Mutating a minibinder against a peptidase M15A domain

The target is a peptidase M15A C-terminal domain-containing protein.

Target sequence: MLNKYFKRKEFACRCGCGTSTVDAELLQVVTDVREHFGVPVVITSGHRCAKHNANVGGAKNSMHLTGKAADIKVQGITPYRVWSYLTARYPNRYGIGSYQNFTHIDVRDGCARW

Starting binder sequence: QLNEFEVRVEDAKGNRFLIRREPAGPNGIYKARVYKLDAAGEPEEIYRAKDDNVAAVISDAISEAQRRYA

In silico complex, binder last:
């Protein structure tokens, strides 16, 4: 277990290689979401290994490579509500994006909203 | 509300970026074009991103723009 709420395997690369890098700051933010909403958080995408990243032509500096990004779904909570919470909680930090079926969060050095 | 097909971002220096994402191609790969806007708002393409993860194609496109103009 990475902490009280999350196992490392929940962040594992989708290619099935078994690697799962999780940045400590990212884990803290996702845990904050879990504690704030009080319901399960599903990690729909987390770490991506170098092989998978290369196979899809992904960015050399992708934050998924270093475990600094996660796409999350909070059960019973809309992606926009999750986005709104994160934006209000971290008004000048992180990349936060709202999608139809999930919320993206990354612990970039800087601030970005979409 | 944010539009996941067209994302606008401004950095602390006032540089403005536009990211336009395409729907996934037949192989499941998303593509995005990244533009820097000049003072008149005219776009200049600076980067092309692709990824099989719809969030990553946008987030990494934004990160690359931010890195280049840091």
């Amino acid at each position: 277990m990475l902490n009280k709420y999350f196992k490392r395997k929940e962040f594992a690369c989708r290619c099935g290689c078994g690697t799962s890098t999780v940045d400590a700051e990212l884990l803290q933010v996702v845990t904050d979401v879990r504690e704030h909403f009080g319901v399960p958080v599903v990690i729909t995408s987390g770490h991506r290994c170098a092989k998978h990243n290369a196979n899809v032509g992904g960015a050399k500096n992708s934050m998924h490579l270093t475990g600094k990004a996660a796409d999350i779904k909070v059960q019973g909570i809309t992606p926009y509500r999750v986005w709104s919470y994160l934006t209000a909680r971290y008004p000048n930090r992180y990349g936060i994006g709202s999608y139809q079926n999930f919320t993206h969060i990354d612990v970039r050095d800087g601030c970005a909203r979409w | 509300q944010l539009n996941e097909f067209e994302v606008r971002v401004e950095d602390a220096k006032g540089n403005r970026f536009l990211i336009r994402r395409e729907p996934a191609g037949p192989n499941g790969i998303y593509k995005a074009r990244v533009y820097k806007l000049d003072a008149a708002g005219e776009p200049e393409e600076i980067y092309r991103a692709k990824d099989d993860n719809v969030a990553a194609v946008i987030s990494d496109a934004i990160s690359e723009a931010q890195r280049r103009y840091a």

All structures and changes in binding described here come from prediction, and none has been measured.

Candidate 1. L2M/E4Q/I29V/A56G is predicted to destabilize the complex relative to the parent, the best binder so far and here the starting sequence. In the parent, binder Leu2 rests against target Trp83 and Trp114, Glu4 against target Tyr99, and Ile29 against target Val56, while Ala56 grazes target Arg48 and His64. Glycine may weaken the binder's helix, but the candidate has no reliable pose and no single mutation can be blamed.

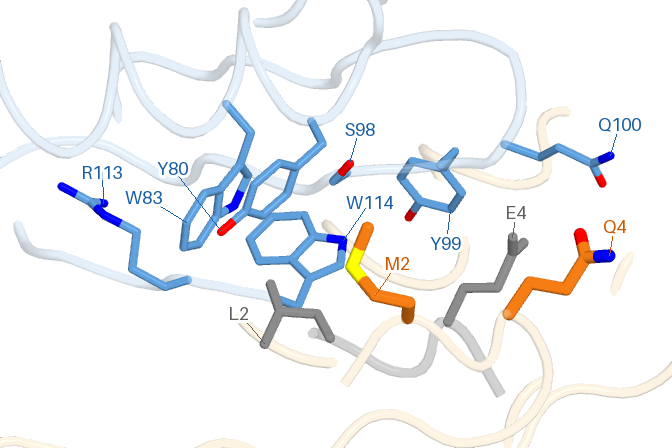
L2M/E4Q near target Trp83, Tyr99 and Trp114, with old side chains in gray, new ones in orange and target residues in blue. Throughout, dashed lines are the polar contacts of just the one model drawn; the text counts only contacts that most of the models share.

Candidate 2. With V7K/K50R/A55S/I58V, predicted affinity is essentially unchanged, and the parent stays. Binder Lys7 adds a hydrogen bond to the target's Ser98 backbone and, like Val58, retains contact with target Trp114. Arg50 meets target Gly57 as lysine did. On the helix, Ser55 brings a hydroxyl that bonds to target Asp71 and His104, but binder Asn53 loses its own bond to Asp71, so gains and losses may cancel.

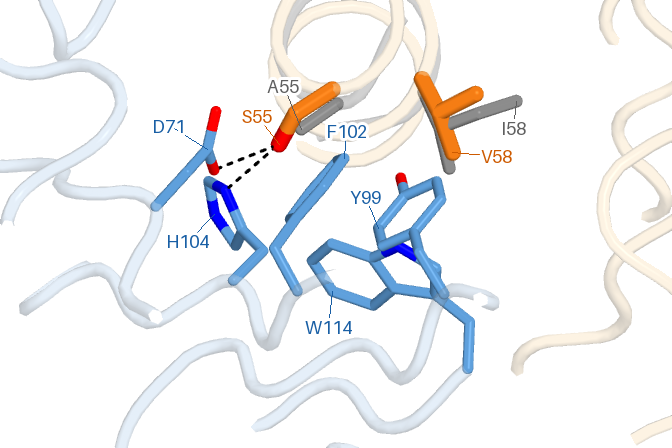
A55S/I58V with target Asp71, His104 and Trp114.

Candidate 3. K50P decreases predicted affinity and is dropped. Binder Lys50 lies in a strand, against target Gly57, and the candidate cannot be placed with confidence. Proline lacks a backbone NH and restricts the chain, so it plausibly distorts this strand.

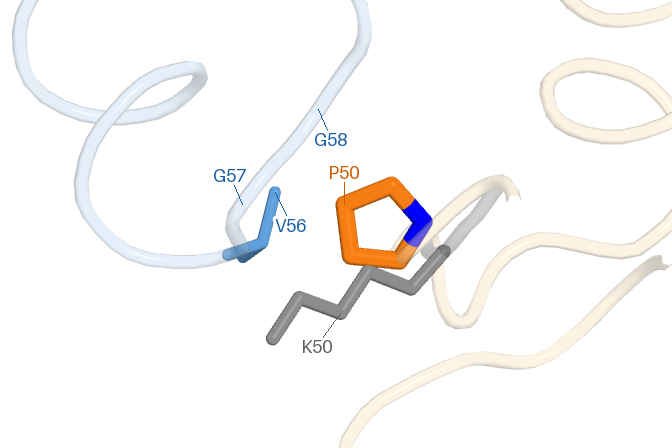
K50P overlaid on the parent's pose, beside target Val56, Gly57 and Gly58.

Candidate 4. E4D is predicted to leave the complex about as stable as before, and is not kept. The shorter side chain in this binder loop preserves both the negative charge and the contact with target Tyr99.

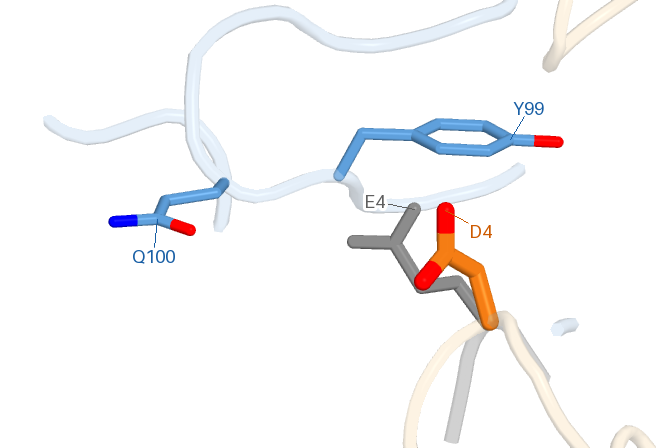
E4D beside target Tyr99 and Gln100.

Candidate 5. Predicted affinity decreases with D51S/I58V, so the parent stands. No dependable pose emerges. In the parent, binder Asp51 forms a salt bridge from its strand to target Arg48, which neutral serine cannot reproduce. Since Val58 still reached target Trp114 in candidate 2, the missing charge is the likelier cause.

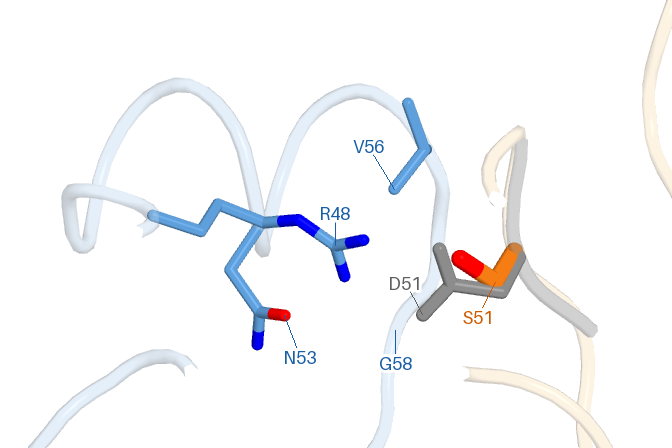
D51S overlaid on the parent's pose, near target Arg48 and Asn53.

Candidate 6. Q1I/S59D is predicted to destabilize the complex and is set aside. The parent's Gln1 touches target Tyr80, while its helical Ser59 nestles against target His104 and Trp114 and bonds through the backbone to target Arg108. A larger, charged group may fit poorly there, although the uncertain pose and the second mutation leave this open.

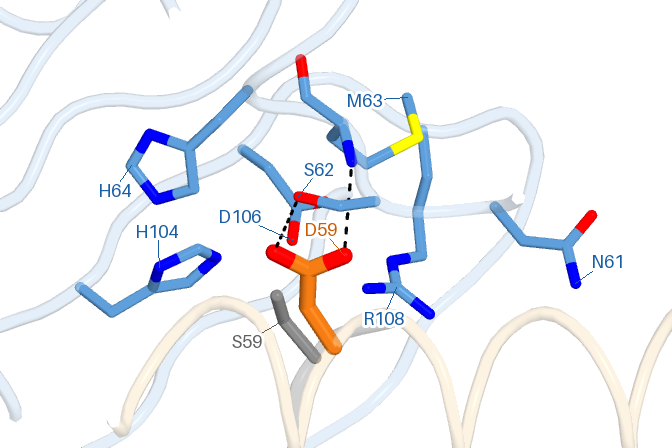
S59D among target His104, Asp106 and Arg108.

Candidate 7. For N53D/V54A/I62Y/Q66R, predicted affinity decreases, and nothing is carried forward. In the parent, binder Asn53 hydrogen bonds to target Ser45 and Asp71, Val54 contacts target Tyr99 and Phe102, Ile62 contacts target Trp114, and Gln66 bonds to target Arg108 and the Cys111 backbone. The candidate's pose is unresolved, but Asp53 near target Asp71 and Arg66 near target Arg108 would each bring like charges together.

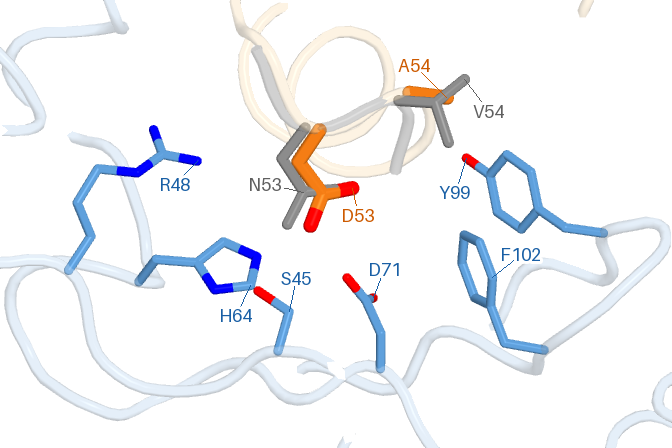
N53D/V54A overlaid on the parent's pose, with target Ser45, Asp71, Tyr99 and Phe102.

Candidate 8. L2I/A55S/I62V/S63A is predicted to stabilize the complex and becomes the parent. Binder Ser55 again bonds to target Asp71 and His104, as Asn53 gives up its Asp71 bond. Residue 2 moves from target Trp83 and Trp114 to Ser98 and Tyr99. Binder Val62 loses Trp114, but Val9 gains it and Ile58 reaches target Tyr99, while residue 63 remains peripheral. A55S also appeared in the neutral candidate 2, so the gain may depend on this rearranged packing.

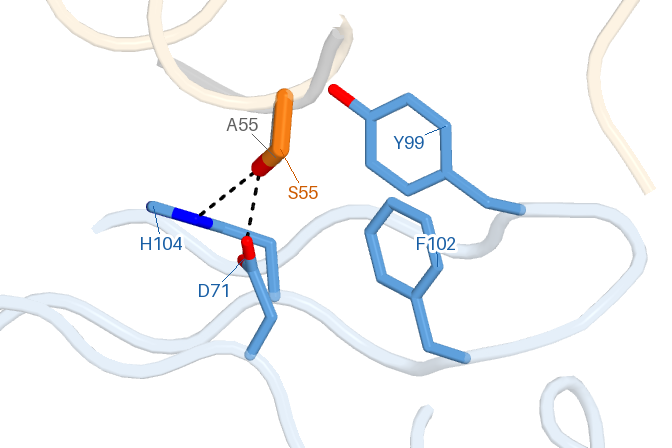
A55S with target Asp71, Tyr99, Phe102 and His104.

Candidate 9. V7K/K50R sharply decreases predicted affinity and is rejected. The parent's Val7 contacts target Trp114 and its Lys50 contacts target Gly57, but the candidate finds no trustworthy pose. Both mutations were accommodated in candidate 2, and the contacts do not explain the difference.

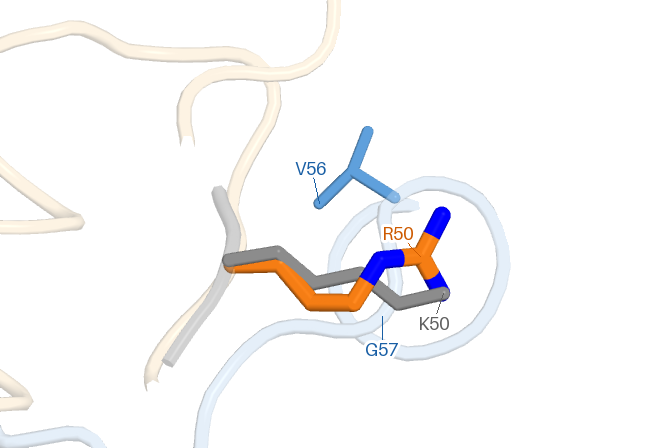
K50R overlaid on the parent's pose, beside target Val56 and Gly57.

Candidate 10. Q1I/E4V/E10G/K50T is predicted to destabilize the complex greatly, leaving the parent in place. Binder Glu4 now touches target Tyr99 and bonds to the Gln100 backbone, a bond that valine's side chain could not make. The other mutations alter light contacts with target Tyr80 and Cys111 to Arg113, and the contact with target Gly57. Glycine might also loosen the binder's first strand, but without a credible pose these effects cannot be separated.

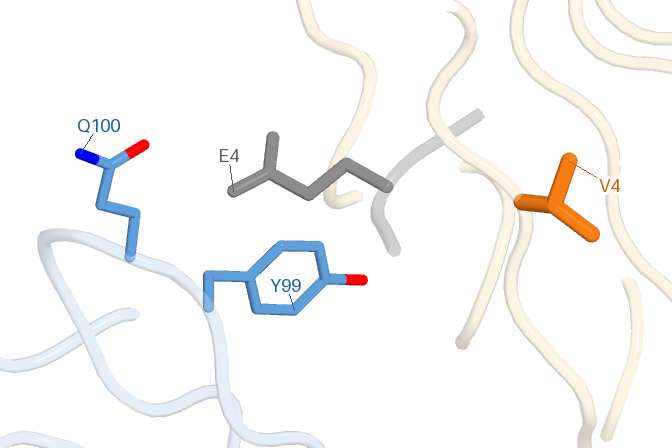
E4V overlaid on the parent's pose, near target Tyr99 and Gln100.

Candidate 11. A large decrease in predicted affinity follows E10D/S55G, which is discarded. Its placement is uncertain. Binder Glu10 only skims the target, whereas Ser55 bonds to target Asp71 and His104 and sits against Tyr99 and Phe102. Glycine removes that side chain and favors helices poorly, making it the stronger suspect.

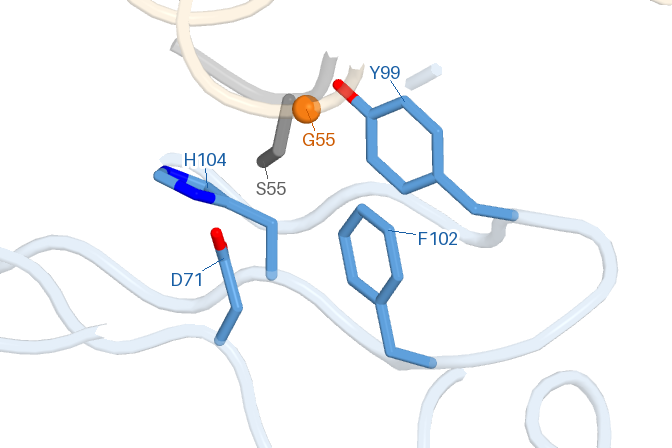
S55G facing target Asp71, Tyr99, Phe102 and His104.

Candidate 12. Y47K alone is predicted to destabilize the complex severely, and the parent is retained. Binder Tyr47, in a strand, merely brushes target Ala59, yet the candidate has no convincing pose. So slight a contact does not account for the loss.

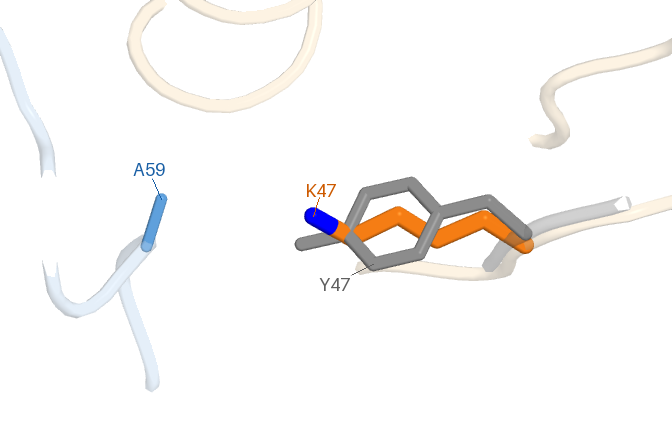
Y47K overlaid on the parent's pose, near target Ala59.

Candidate 13. Predicted affinity increases with A12G/K50R, and both mutations pass into the parent. Binder Gly12, in a loop, gives up a faint contact with target Cys111, Arg50 keeps the contact with target Gly57, and Ile2 loses target Tyr99. Nothing in these contacts explains the gain.

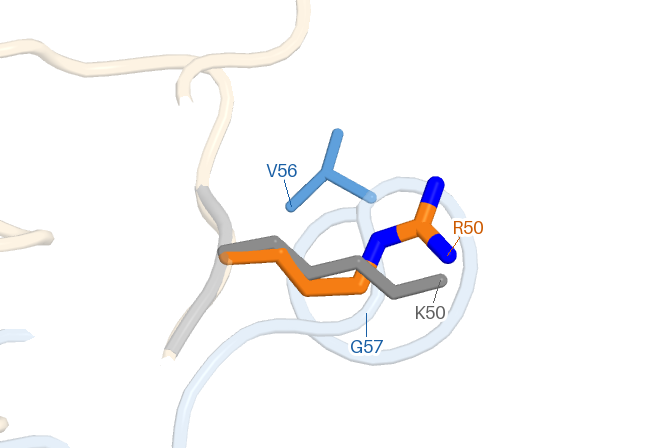
K50R beside target Val56 and Gly57.

Candidate 14. S55L/R67Y strongly decreases predicted affinity and goes no further. Leucine cannot make binder Ser55's hydrogen bonds to target Asp71 and His104, and may crowd the nearby aromatic rings. However, tyrosine also replaces binder Arg67, which lies against target Asn61, and no reliable pose is available to distinguish the two.

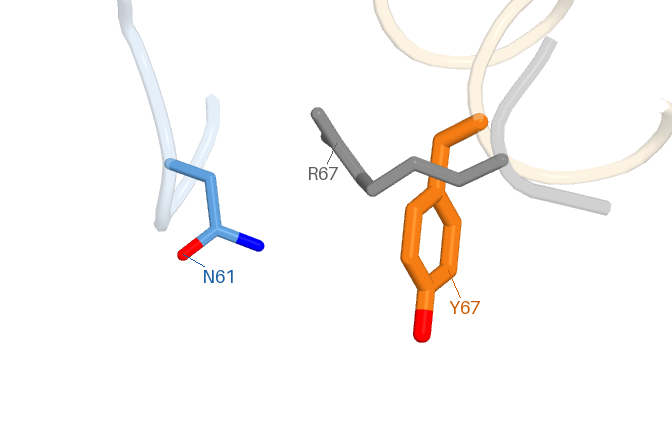
R67Y overlaid on the parent's pose, next to target Asn61.

Candidate 15. D51M/D52H/S55H/A63E is predicted to destabilize the complex markedly, so the parent is unchanged. It removes the binder aspartates that pair with target Arg48, of which Asp52 also bonds to target His52 and touches Val56. It further puts a ring at the previously small residue 55 and a charge near target Met63 and Arg108. The pose is undetermined, but lost salt bridges and crowding are both plausible causes.

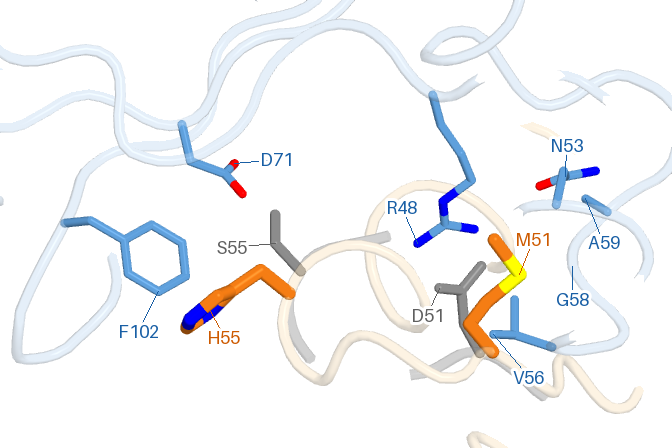
S55H/D51M overlaid on the parent's pose, with target Arg48, Asp71 and Phe102.

Candidate 16. A56I/V57L increases predicted affinity and is adopted. Where binder Ala56 scarcely reached target Arg48 and His64, Ile56 sits firmly against both, while neighboring residue 57 has no persistent target contact before or after. Binder Val62 also reaches target Trp114. Filling space at position 56 is a reasonable explanation, apparently outweighing the loss of binder Glu4's bond to target Gln100, Asn53's bond to target Ser45 and Val54's contact with target Phe102.

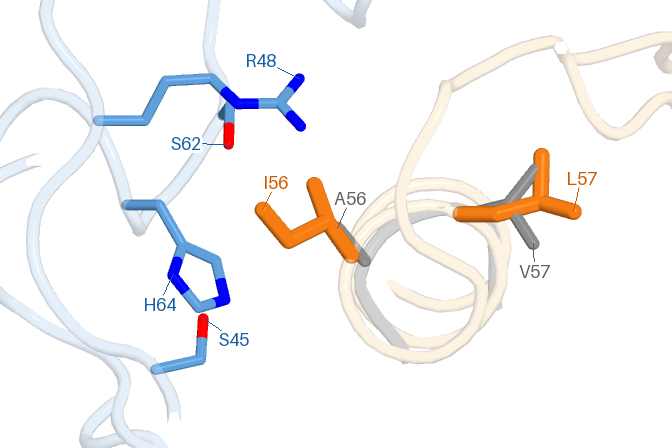
A56I/V57L with target Arg48 and His64.

Candidate 17. E4D/V7K/R21V/Y47D is predicted to stabilize the complex and replaces the parent. Binder Glu4 had drifted from the target, but Asp4 contacts target Tyr99 and bonds to the Gln100 backbone. Lys7 keeps target Trp114, adds Tyr99 and bonds to the Ser98 backbone, as suits a long nonpolar stem with a polar tip. Binder Ser55 gains target Tyr99, Val62 loses target Trp114, and residues 21 and 47 make no lasting target contact. The new bonds may help, but E4D was neutral alone and V7K brought no gain in earlier combinations, so context seems to matter.

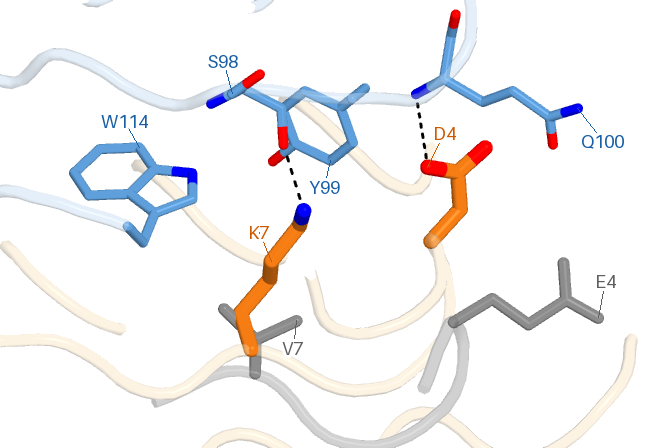
V7K/E4D with target Ser98, Tyr99, Gln100 and Trp114.

Candidate 18. With K7I/D51H, predicted affinity decreases steeply, and the parent is kept. Binder Ile7 retains target Trp114 but loses Tyr99 and the Ser98 bond. Binder His51 trades the salt bridge with target Arg48 for a hydrogen bond to target Asn53 and contact with Val56. That appears a poor exchange, consistent with the other Asp51 replacements, although both mutations may contribute.

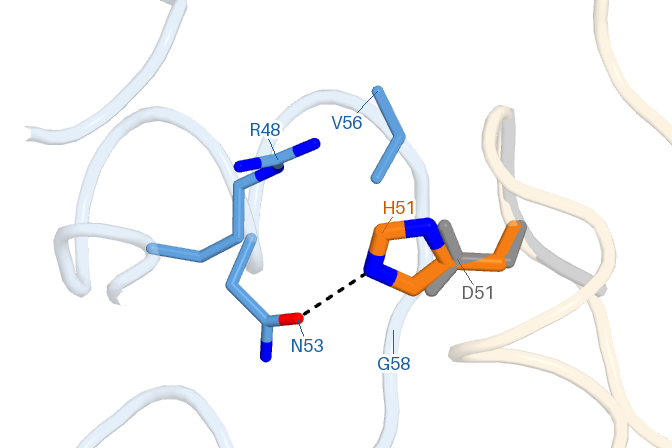
D51H near target Arg48, Asn53 and Val56.

Candidate 19. A24K is predicted to stabilize the complex and is carried forward. Neither alanine nor lysine in this binder loop has a sustained contact with the target. Elsewhere, binder Ile2 regains target Tyr99 and Asp4 settles against target Gln100, so the effect is presumably indirect.

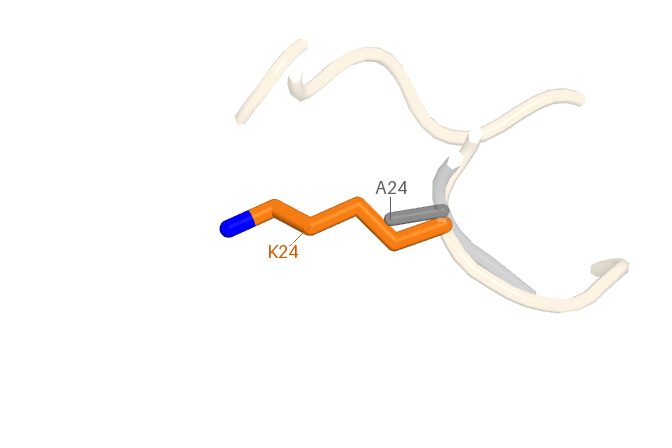
A24K, with no target residue close enough to be drawn.

Candidate 19 is the best design overall, with a confidently modelled interface and a large increase in predicted affinity over the start.

Final binder sequence: QINDFEKRVEDGKGNRFLIRVEPKGPNGIYKARVYKLDAAGEPEEIDRARDDNVSILISDAVAEAQRRYA

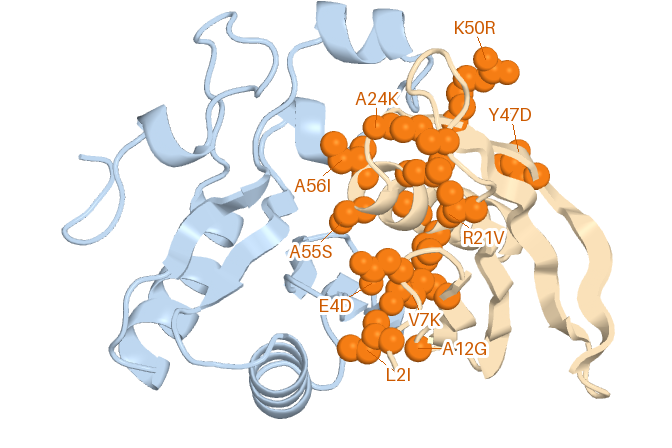
The whole final complex, with the target in pale blue, the binder in pale orange and side chains that differ from the start as orange spheres.

For this target, the predictions favor a binder helix with small residues at positions 55 and 59: serine at 55 to bond with target Asp71 and His104, and serine at 59 against target His104 and Trp114. They favor larger nonpolar residues alongside, with binder Ile56 against target Arg48 and His64, and Ile58 against target Tyr99 and Trp114. Binder Asp51 and Asp52 supply negative charge to target Arg48, while binder Asp60 and Gln66 hydrogen bond around target Ser62, Met63, Arg108 and Cys111.

Near the binder's N terminus, the favored arrangement covers target Tyr99 and Trp114 with Ile2, Asp4, Lys7 and Val9, while Asp4, Lys7 and Glu10 bond to the target backbone. The predictions argue against proline at binder position 50 and, in an earlier parent, lysine at 47. Less certainly, because these came with other mutations, they disfavor losing the charge at 51, glycine or bulky residues at 55, and aspartate at 59.